The target was a CHAD domain-containing protein from Cyanophyceae, possibly a single domain of the full protein. The site considered here lay on its helices and combined charged, polar and hydrophobic side chains.

Target sequence: MLRRNVQLMQPLLAEFRAACVELGLKLPASTPQIDRQVAQILTARGRLAKLHRQIQRYLIREMPPPMRQQLHTLLHSTSDLLQLADSLVFLAEEYPLDPEGSIACSRRLHLHKINVLAQMQRSLPLAIDTNAIGS

The binder was a nanobody (VHH), which began as: DVQLVESGGGLVQAGGSLGLSCAASGTISGILSMGWYRQAPGKQREMVATSYGRRYTIYADSAKGRFTISRDNAKNTVYLQMNSLKPEDTAVYYCNYEQREYNGIYDDYWGQGTQVTVSS

The predicted pose of the binder on its target:
């Protein structure tokens, strides 16, 4: 059971981390630089949306309660990152109108991303830290 | 709650053009994105084009240069102009609409789909 949970969770966590790395909006920036960053954000958002649907499909099925709890944790963290991605795109649109406020907001959104990742790591320590399989 | 009505599908010869439209109605709050997906027989549904926010669009590589997405926010309507159509574009095309609900949770709505068939 624990080994099967780690085998299920590892590829899902890898996709989550890959998308998380690509979520960011660094300001100040020129319009072409912002547009390139938004393209990267939307690519990561696509990965997160696919991951979210995949987790939902798993959750329809019968499974042990510990595995179900781990999938729910990842689902919620994935939803938080989807909302973050959308906030970053909105911020990119606001930057020409309020550059100073947008810079401050982009820093707060970056810290929020770090906190989402840290909270997920605390909630899924076996799946993240060790690749440990319960011996 | 939100209803999506697609129109404009049909049969067209390769090299031709076709315009799709999708109108959203019902309880509409802040629109986050509107877009088009397609599903060919035996394949997974894939994104074709998506309009995010006020000015950003994303196209699948297969659509770039041939397809154009546009929005009319006053009518809550999204359009897909498809030019230089190929038999590979044959699929059921679905309208997708995302809006942010109260408390930051968002909902994801889909139309029933419209068939596009491109003959050689």
């Amino acid at each position: 059971m624990l080994r099967r949970n780690v085998q299920l969770m590892q590829p899902l966590l890898a996709e989550f981390r890959a998308a998380c790395v690509e979520l960011g909006l660094k300001l100040p920036a020129s319009t072409p630089q912002i547009d390139r960053q938004v393209a990267q954000i939307l690519t990561a958002r696509g990965r997160l949306a696919k991951l979210h649907r995949q987790i939902q499909r798993y959750l329809i099925r019968e499974m042990p309660p510990p595995m179900r709890q781990q999938l729910h944790t990842l689902l919620h963290s994935t939803s938080d990152l989807l909302q973050l991605a959308d906030s970053l795109v909105f911020l990119a649109e606001e930057y020409p109108l309020d550059p100073e406020g947008s810079i401050a907001c982009s820093r707060r959104l970056h810290l929020h991303k770090i906190n989402v990742l840290a909270q997920m790591q605390r909630s899924l320590p076996l799946a993240i830290d060790t690749n440990a399989i319960g011996s | 709650d939100v209803q999506l009505v697609e129109s404009g599908g049909g049969l067209v010869q390769a090299g031709g053009s076709l315009g799709l439209s999708c109108a959203a109605s019902g309880t509409i709050s802040g629109i986050l994105s509107m877009g088009w997906y397609r599903q060919a027989p035996g394949k997974q549904r894939e994104m074709v084009a998506t309009s995010y926010g006020r000015r950003y669009t994303i196209y699948a590589d297969s659509a770039k240069g041939r397809f154009t997405i546009s929005r009319d926010n006053a009518k809550n309507t999204v359009y897909l102009q498809m030019n230089s159509l190929k038999p590979e574009d044959t699929a059921v095309y679905y309208c997708n609409y995302e809006q942010r609900e109260y408390n930051g949770i968002y909902d994801d709505y889909w139309g029933q789909g419209t068939q596009v068939t491109v003959s050689s």

Residues were numbered sequentially along each chain, not by an antibody scheme. All structures and effects on binding were computed rather than measured. The starting design, which could not be placed on the target with confidence, served as the first running best.

## Candidate 1

Y52F+R54N+R55N+R100Q changed three CDR2 residues and one in CDR3, none with established contacts. The candidate was predicted to bind worse and was discarded. Its placement was also uncertain, so no contacts could explain the result.

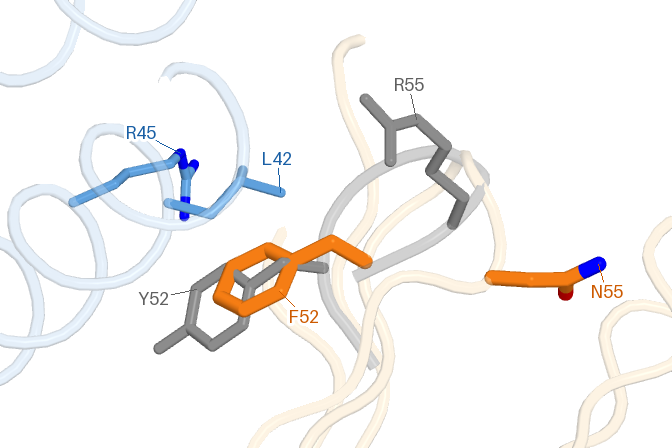
Y52F and R55N near target L42 and R45, with the old binder laid onto the new pose, old side chains in gray, new ones in orange and target residues in blue. Dashes in these pictures mark polar contacts in a single prediction; the text goes by what most predictions agree on, which may be fewer bonds.

## Candidate 2

L32P replaced a CDR1 leucine whose partners were likewise unknown. Predicted affinity increased greatly, and this became the running best. The binder now had a defined pose, although P32 made no consistent contact. Proline restricts the backbone, so it may have helped by shaping the loop.

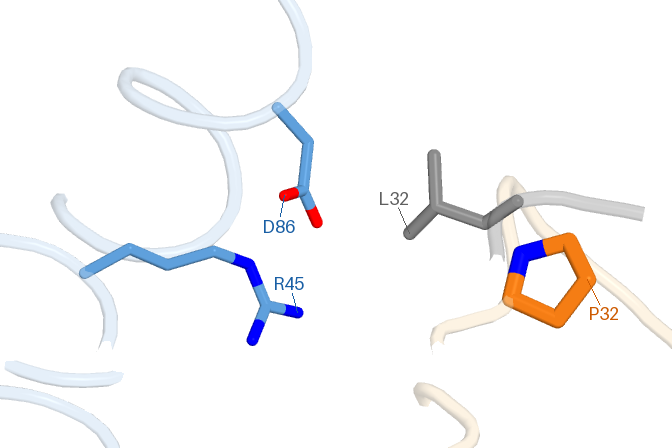
L32P with target R45 and D86.

## Candidate 3

R54N+R100K+D107H+D108S altered four charged binder residues. R54 had formed salt bridges with target E93 and E94, R100 had hydrogen-bonded to target Q83, D107 had grazed target Q56, and D108 had paired with target R53. Predicted affinity was essentially unchanged, and the running best stood. The salt bridges disappeared, but N54 kept a backbone hydrogen bond to target E93 and K100 still reached Q83. New contacts, including binder I105 against target Q56 and H76, may have compensated.

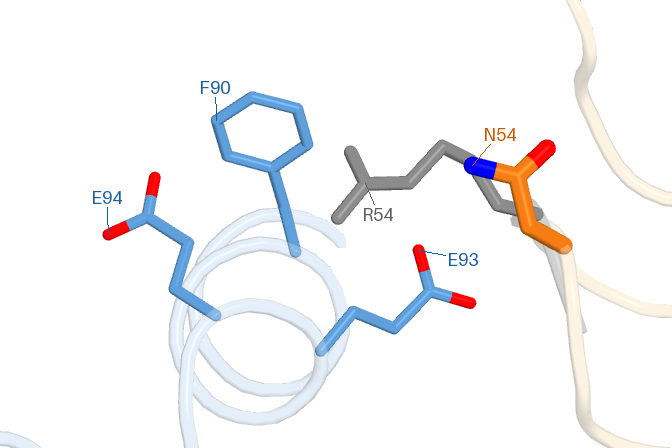
R54N with target F90, E93 and E94.

## Candidate 4

Y56T+E98W replaced a CDR2 tyrosine lying against target V38, V89 and E93, and a CDR3 glutamate paired with target R45 and R53. The combination was computed to be favorable and was carried forward. T56 hydrogen-bonded to target E93 through backbone and side chain, while W98 covered target R45, A49, R53 and L82. Either the polar anchoring or the broader packing could have been responsible.

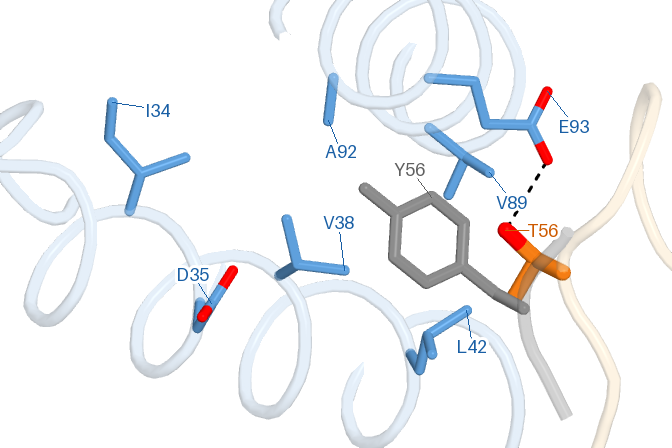
Y56T with target residues including V38, V89 and E93.

## Candidate 5

R55H+G104Y changed a CDR2 arginine hydrogen-bonded to target E93 and a CDR3 glycine whose backbone bonded to target S79. The modelled interaction got much weaker, and neither mutation was kept. No reliable pose remained. Tyrosine may have been too large for the glycine's place, though the loss of arginine could also have mattered.

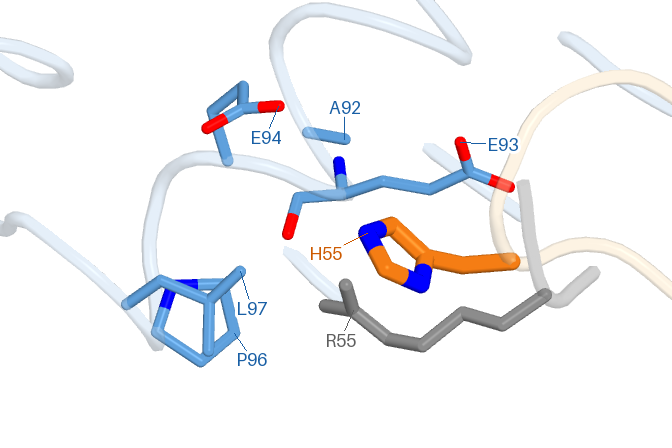
R55H near target A92, E93 and E94, with the variant laid onto the earlier pose.

## Candidate 6

In I31V+R54F, the CDR1 isoleucine had only brushed target D86, whereas the arginine had rested on target F90 and paired with E94. Predicted affinity decreased, leaving the running best in place. V31 made no lasting contact. F54 preserved the packing on target F90 and the backbone bond to E93, but not the salt bridge. Charge probably suited this acidic patch, although candidate 3 had tolerated its removal.

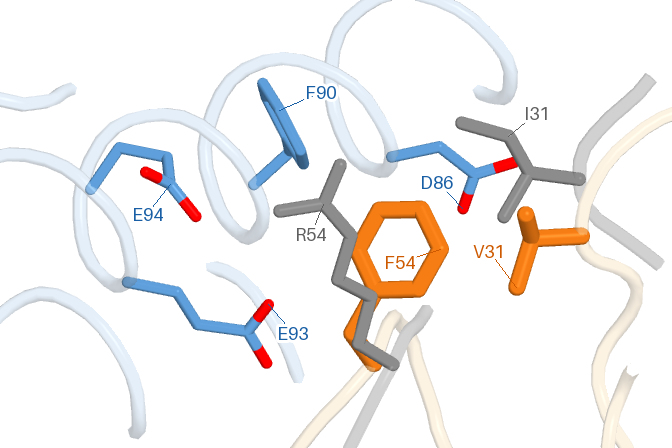
R54F and I31V with target D86, F90, E93 and E94.

## Candidate 7

Y52L+Y106F replaced two binder tyrosines. Y52 had leaned on target L42 and R45. Y106, in CDR3, had nestled against target H52, S79 and L82, with backbone hydrogen bonds to H52 and Q56. The pair was computed to be strongly unfavorable and was dropped. The binder adopted a different pose, with L52 on target D86 and V89, and F106 on target S87, F90 and L109. One or both tyrosines apparently helped to fix its orientation.

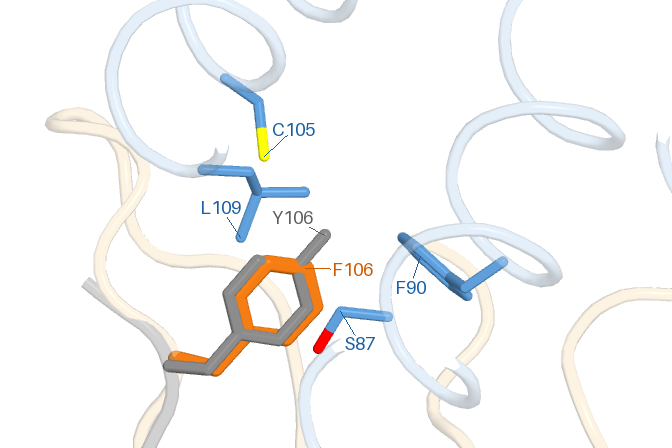
Y106F near target S87, F90 and L109, with the old binder laid onto the new pose.

## Candidate 8

R100G+Y106W removed an arginine hydrogen-bonded to target S79 and Q83 and enlarged the ring beside target H52 and L82. This candidate was predicted to bind far worse and was set aside. W106 retained the tyrosine's packing partners and added target Q83, but G100 scarcely reached target D86, and the pose shifted at the expense of some CDR2 contacts. Added bulk, lost hydrogen bonds or a looser loop could each have contributed.

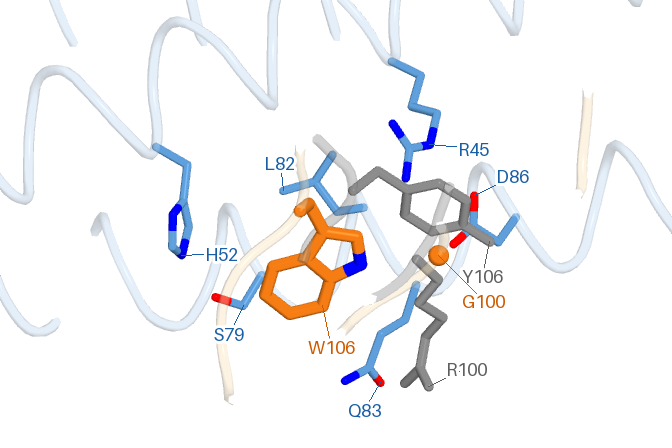
Y106W and R100G near target H52, S79, L82, Q83 and D86, with the old binder laid onto the new pose.

## Candidate 9

I58L+D107N altered a CDR2 residue touching target L42 and a CDR3 residue at the fringe of target Q56. The modelled interaction got stronger, giving a new running best. L58 had no persistent contact in this structure and N107 remained peripheral, so the contacts did not explain the gain.

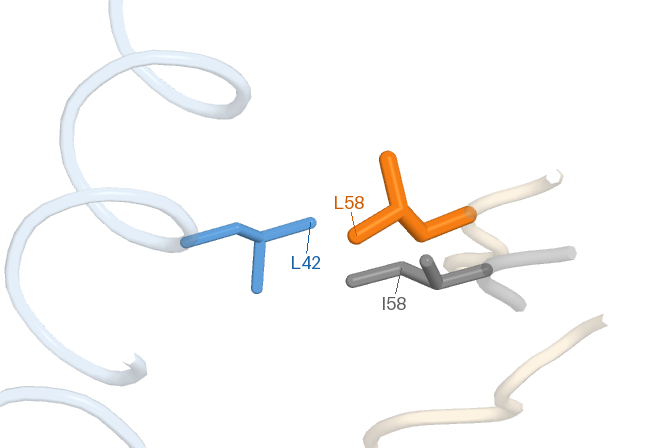
I58L with target L42.

## Candidate 10

S33N+T56V changed a CDR1 serine just within reach of target R45 and the threonine that touched target V89 and bonded to E93. Predicted affinity decreased, and the pair was not retained. N33 gained a hydrogen bond to target R45, but V56 lay against target L42 and no longer bonded to E93. Valine resembles threonine without its hydroxyl, which suggested that this group was useful.

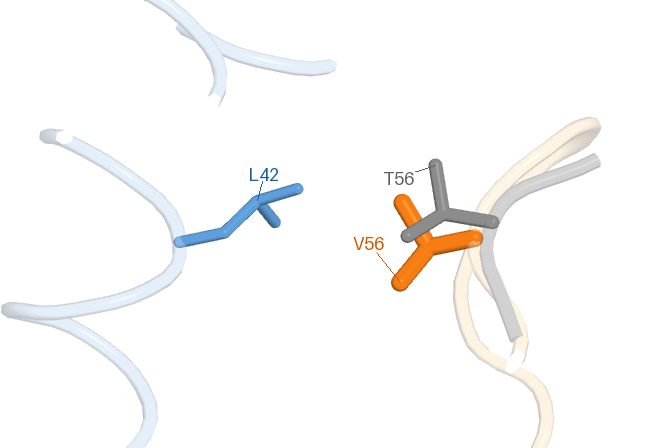
T56V near target L42, with the old binder laid onto the new pose.

## Candidate 11

I105G+Y106I replaced adjacent CDR3 residues, the first packed against target L75 and H76 and the second against target H52, S79 and L82. The tyrosine had also hydrogen-bonded to the backbone of target Q83. The change was computed to be highly unfavorable and was rejected. The binder could no longer be placed reliably, plausibly because the loop had lost much of its packing surface.

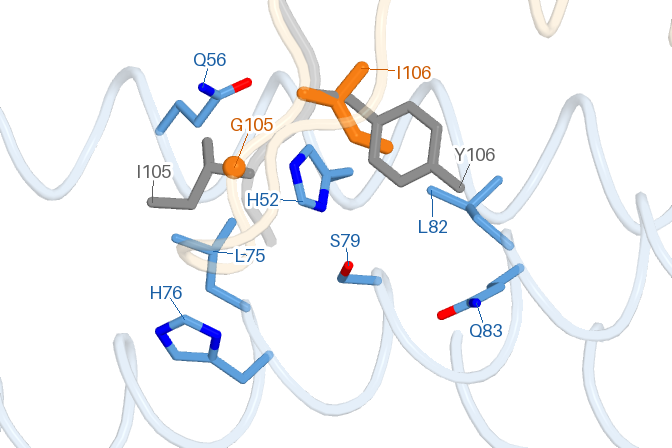
Y106I and I105G near target H52, L75, H76, S79 and L82, with the variant laid onto the earlier pose.

## Candidate 12

R55W+G104N+Y106F+D108V changed residues whose target partners included E93, S79, H52 and R53, respectively. The candidate was predicted to bind worse, so the running best remained. In a different pose, W55 still held target E93, but N104 moved to target A104 and C105, F106 moved to target S87 and F90, and V108 had no stable partner. Phenylalanine had relocated similarly in candidate 7, hinting that the tyrosine hydroxyl helped to seat CDR3.

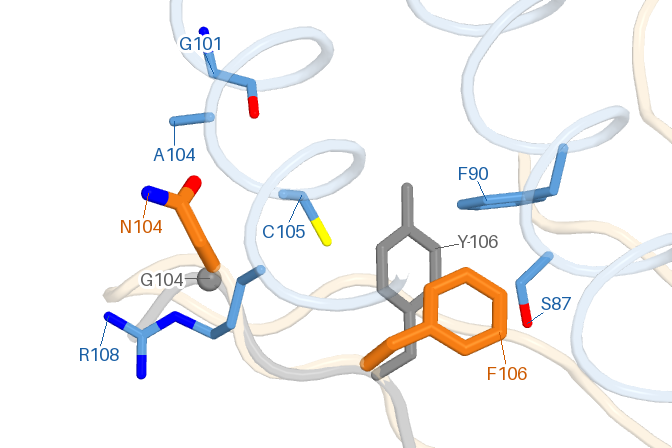
Y106F and G104N near target S87, F90, A104 and C105, with the old binder laid onto the new pose.

## Candidate 13

I31Y+Y106S replaced an isoleucine then resting on target F90 and the tyrosine lodged against target H52, S79 and L82. Predicted affinity decreased sharply, and both mutations were discarded. The pose shifted, Y31 met target L97, and S106 made no sustained contact. Serine was probably too short to stand in for the ring.

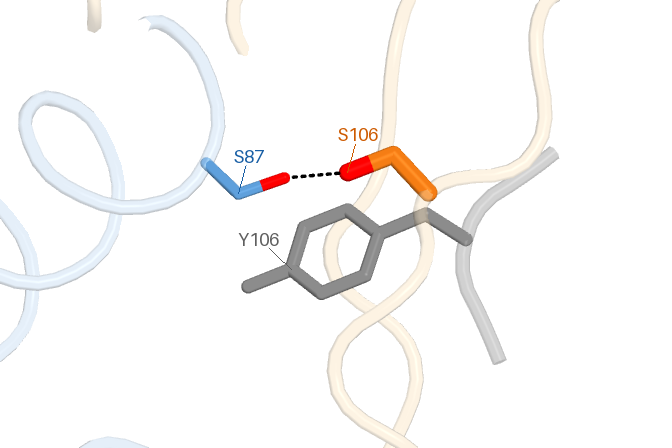
Y106S near target S87, with the old binder laid onto the new pose.

## Candidate 14

S33E+W98H changed the serine near target R45 and the tryptophan spanning target R45, A49, H52, R53 and L82. The modelled interaction got weaker, and the running best was unchanged. E33 formed a salt bridge and H98 a hydrogen bond with target R45, but the smaller ring packed only against A49 and L82. Binder R100 and G104 also lost their bonds to target S79, and these losses may have outweighed the gains.

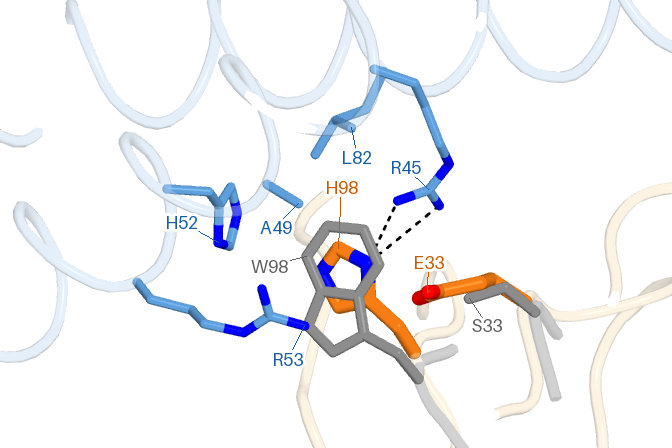
W98H and S33E with target R45, A49, H52, R53 and L82.

## Candidate 15

G104S added a small side chain where the binder's backbone bonded to target S79. It was computed to be unfavorable and was not adopted. The bond survived, so the contacts offered no explanation; the loop may have preferred glycine's conformational freedom.

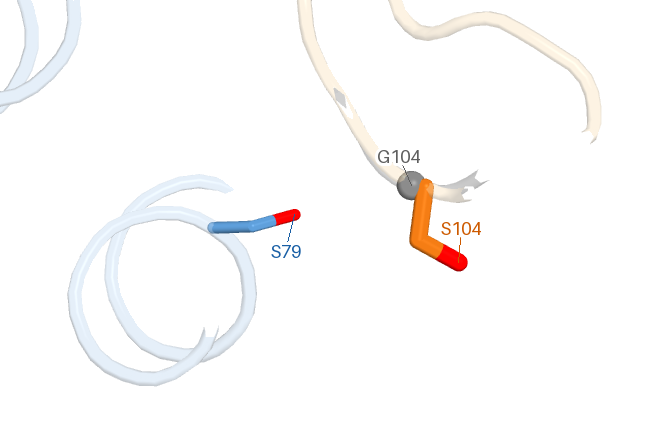
G104S with target S79.

## Candidate 16

G30N+I31V+W98E+D108E altered CDR1 and CDR3. Binder G30 had lacked a regular partner, I31 had touched target F90, W98 had covered the surface around target R45 and R53, and D108 had paired with R53. Predicted affinity increased, and all four mutations were kept. E98 regained salt bridges to both target arginines, while the longer E108 both paired with and lay against R53. N30 and V31 made no consistent contacts, but binder P32 now met target D86. Charge complementarity was a plausible cause, although no mutation was isolated.

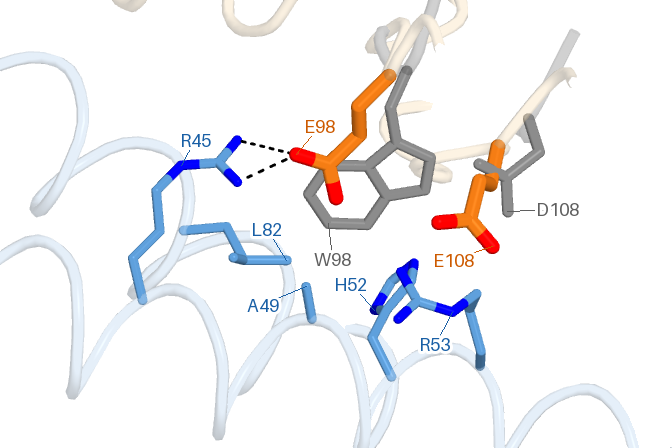
W98E and D108E with target R45, A49, H52, R53 and L82.

## The resulting design and the target's preferences

Candidate 16 was the best overall, with a confidently modelled interface, and was predicted to bind far better than the start. It carried G30N+I31V+L32P+Y56T+I58L+D107N+D108E, position 98 having returned to glutamate.

Final sequence: DVQLVESGGGLVQAGGSLGLSCAASGTISNVPSMGWYRQAPGKQREMVATSYGRRTTLYADSAKGRFTISRDNAKNTVYLQMNSLKPEDTAVYYCNYEQREYNGIYNEYWGQGTQVTVSS

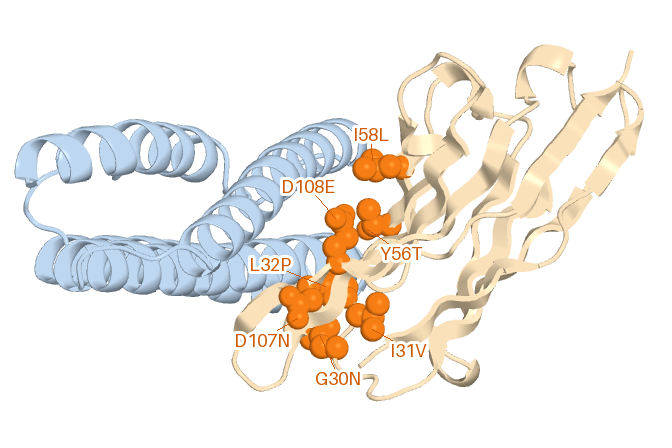
The final complex, with the target in pale blue, the binder in pale orange and side chains that differ from the start as orange spheres.

The predictions favored proline at binder position 32, the only improvement traced to a single mutation. In CDR2, they favored R54, R55 and a hydroxyl-bearing T56 around the target's acidic E93 and E94, with Y52 and L58 providing packing against target L42. In CDR3, they favored glutamates at 98 and 108 facing the basic patch of target R45 and R53, although tryptophan also served at 98. The rest of that loop supplied a hydrogen-bond donor at 100 for target Q83, glycine at 104 beside target S79, a hydrophobic I105 on target L75, and Y106 against target H52, S79 and L82.

The predictions disfavored adding a side chain at binder position 104 and replacing Y106. Every candidate that changed this tyrosine disturbed the pose and lowered predicted affinity, although each also carried other mutations.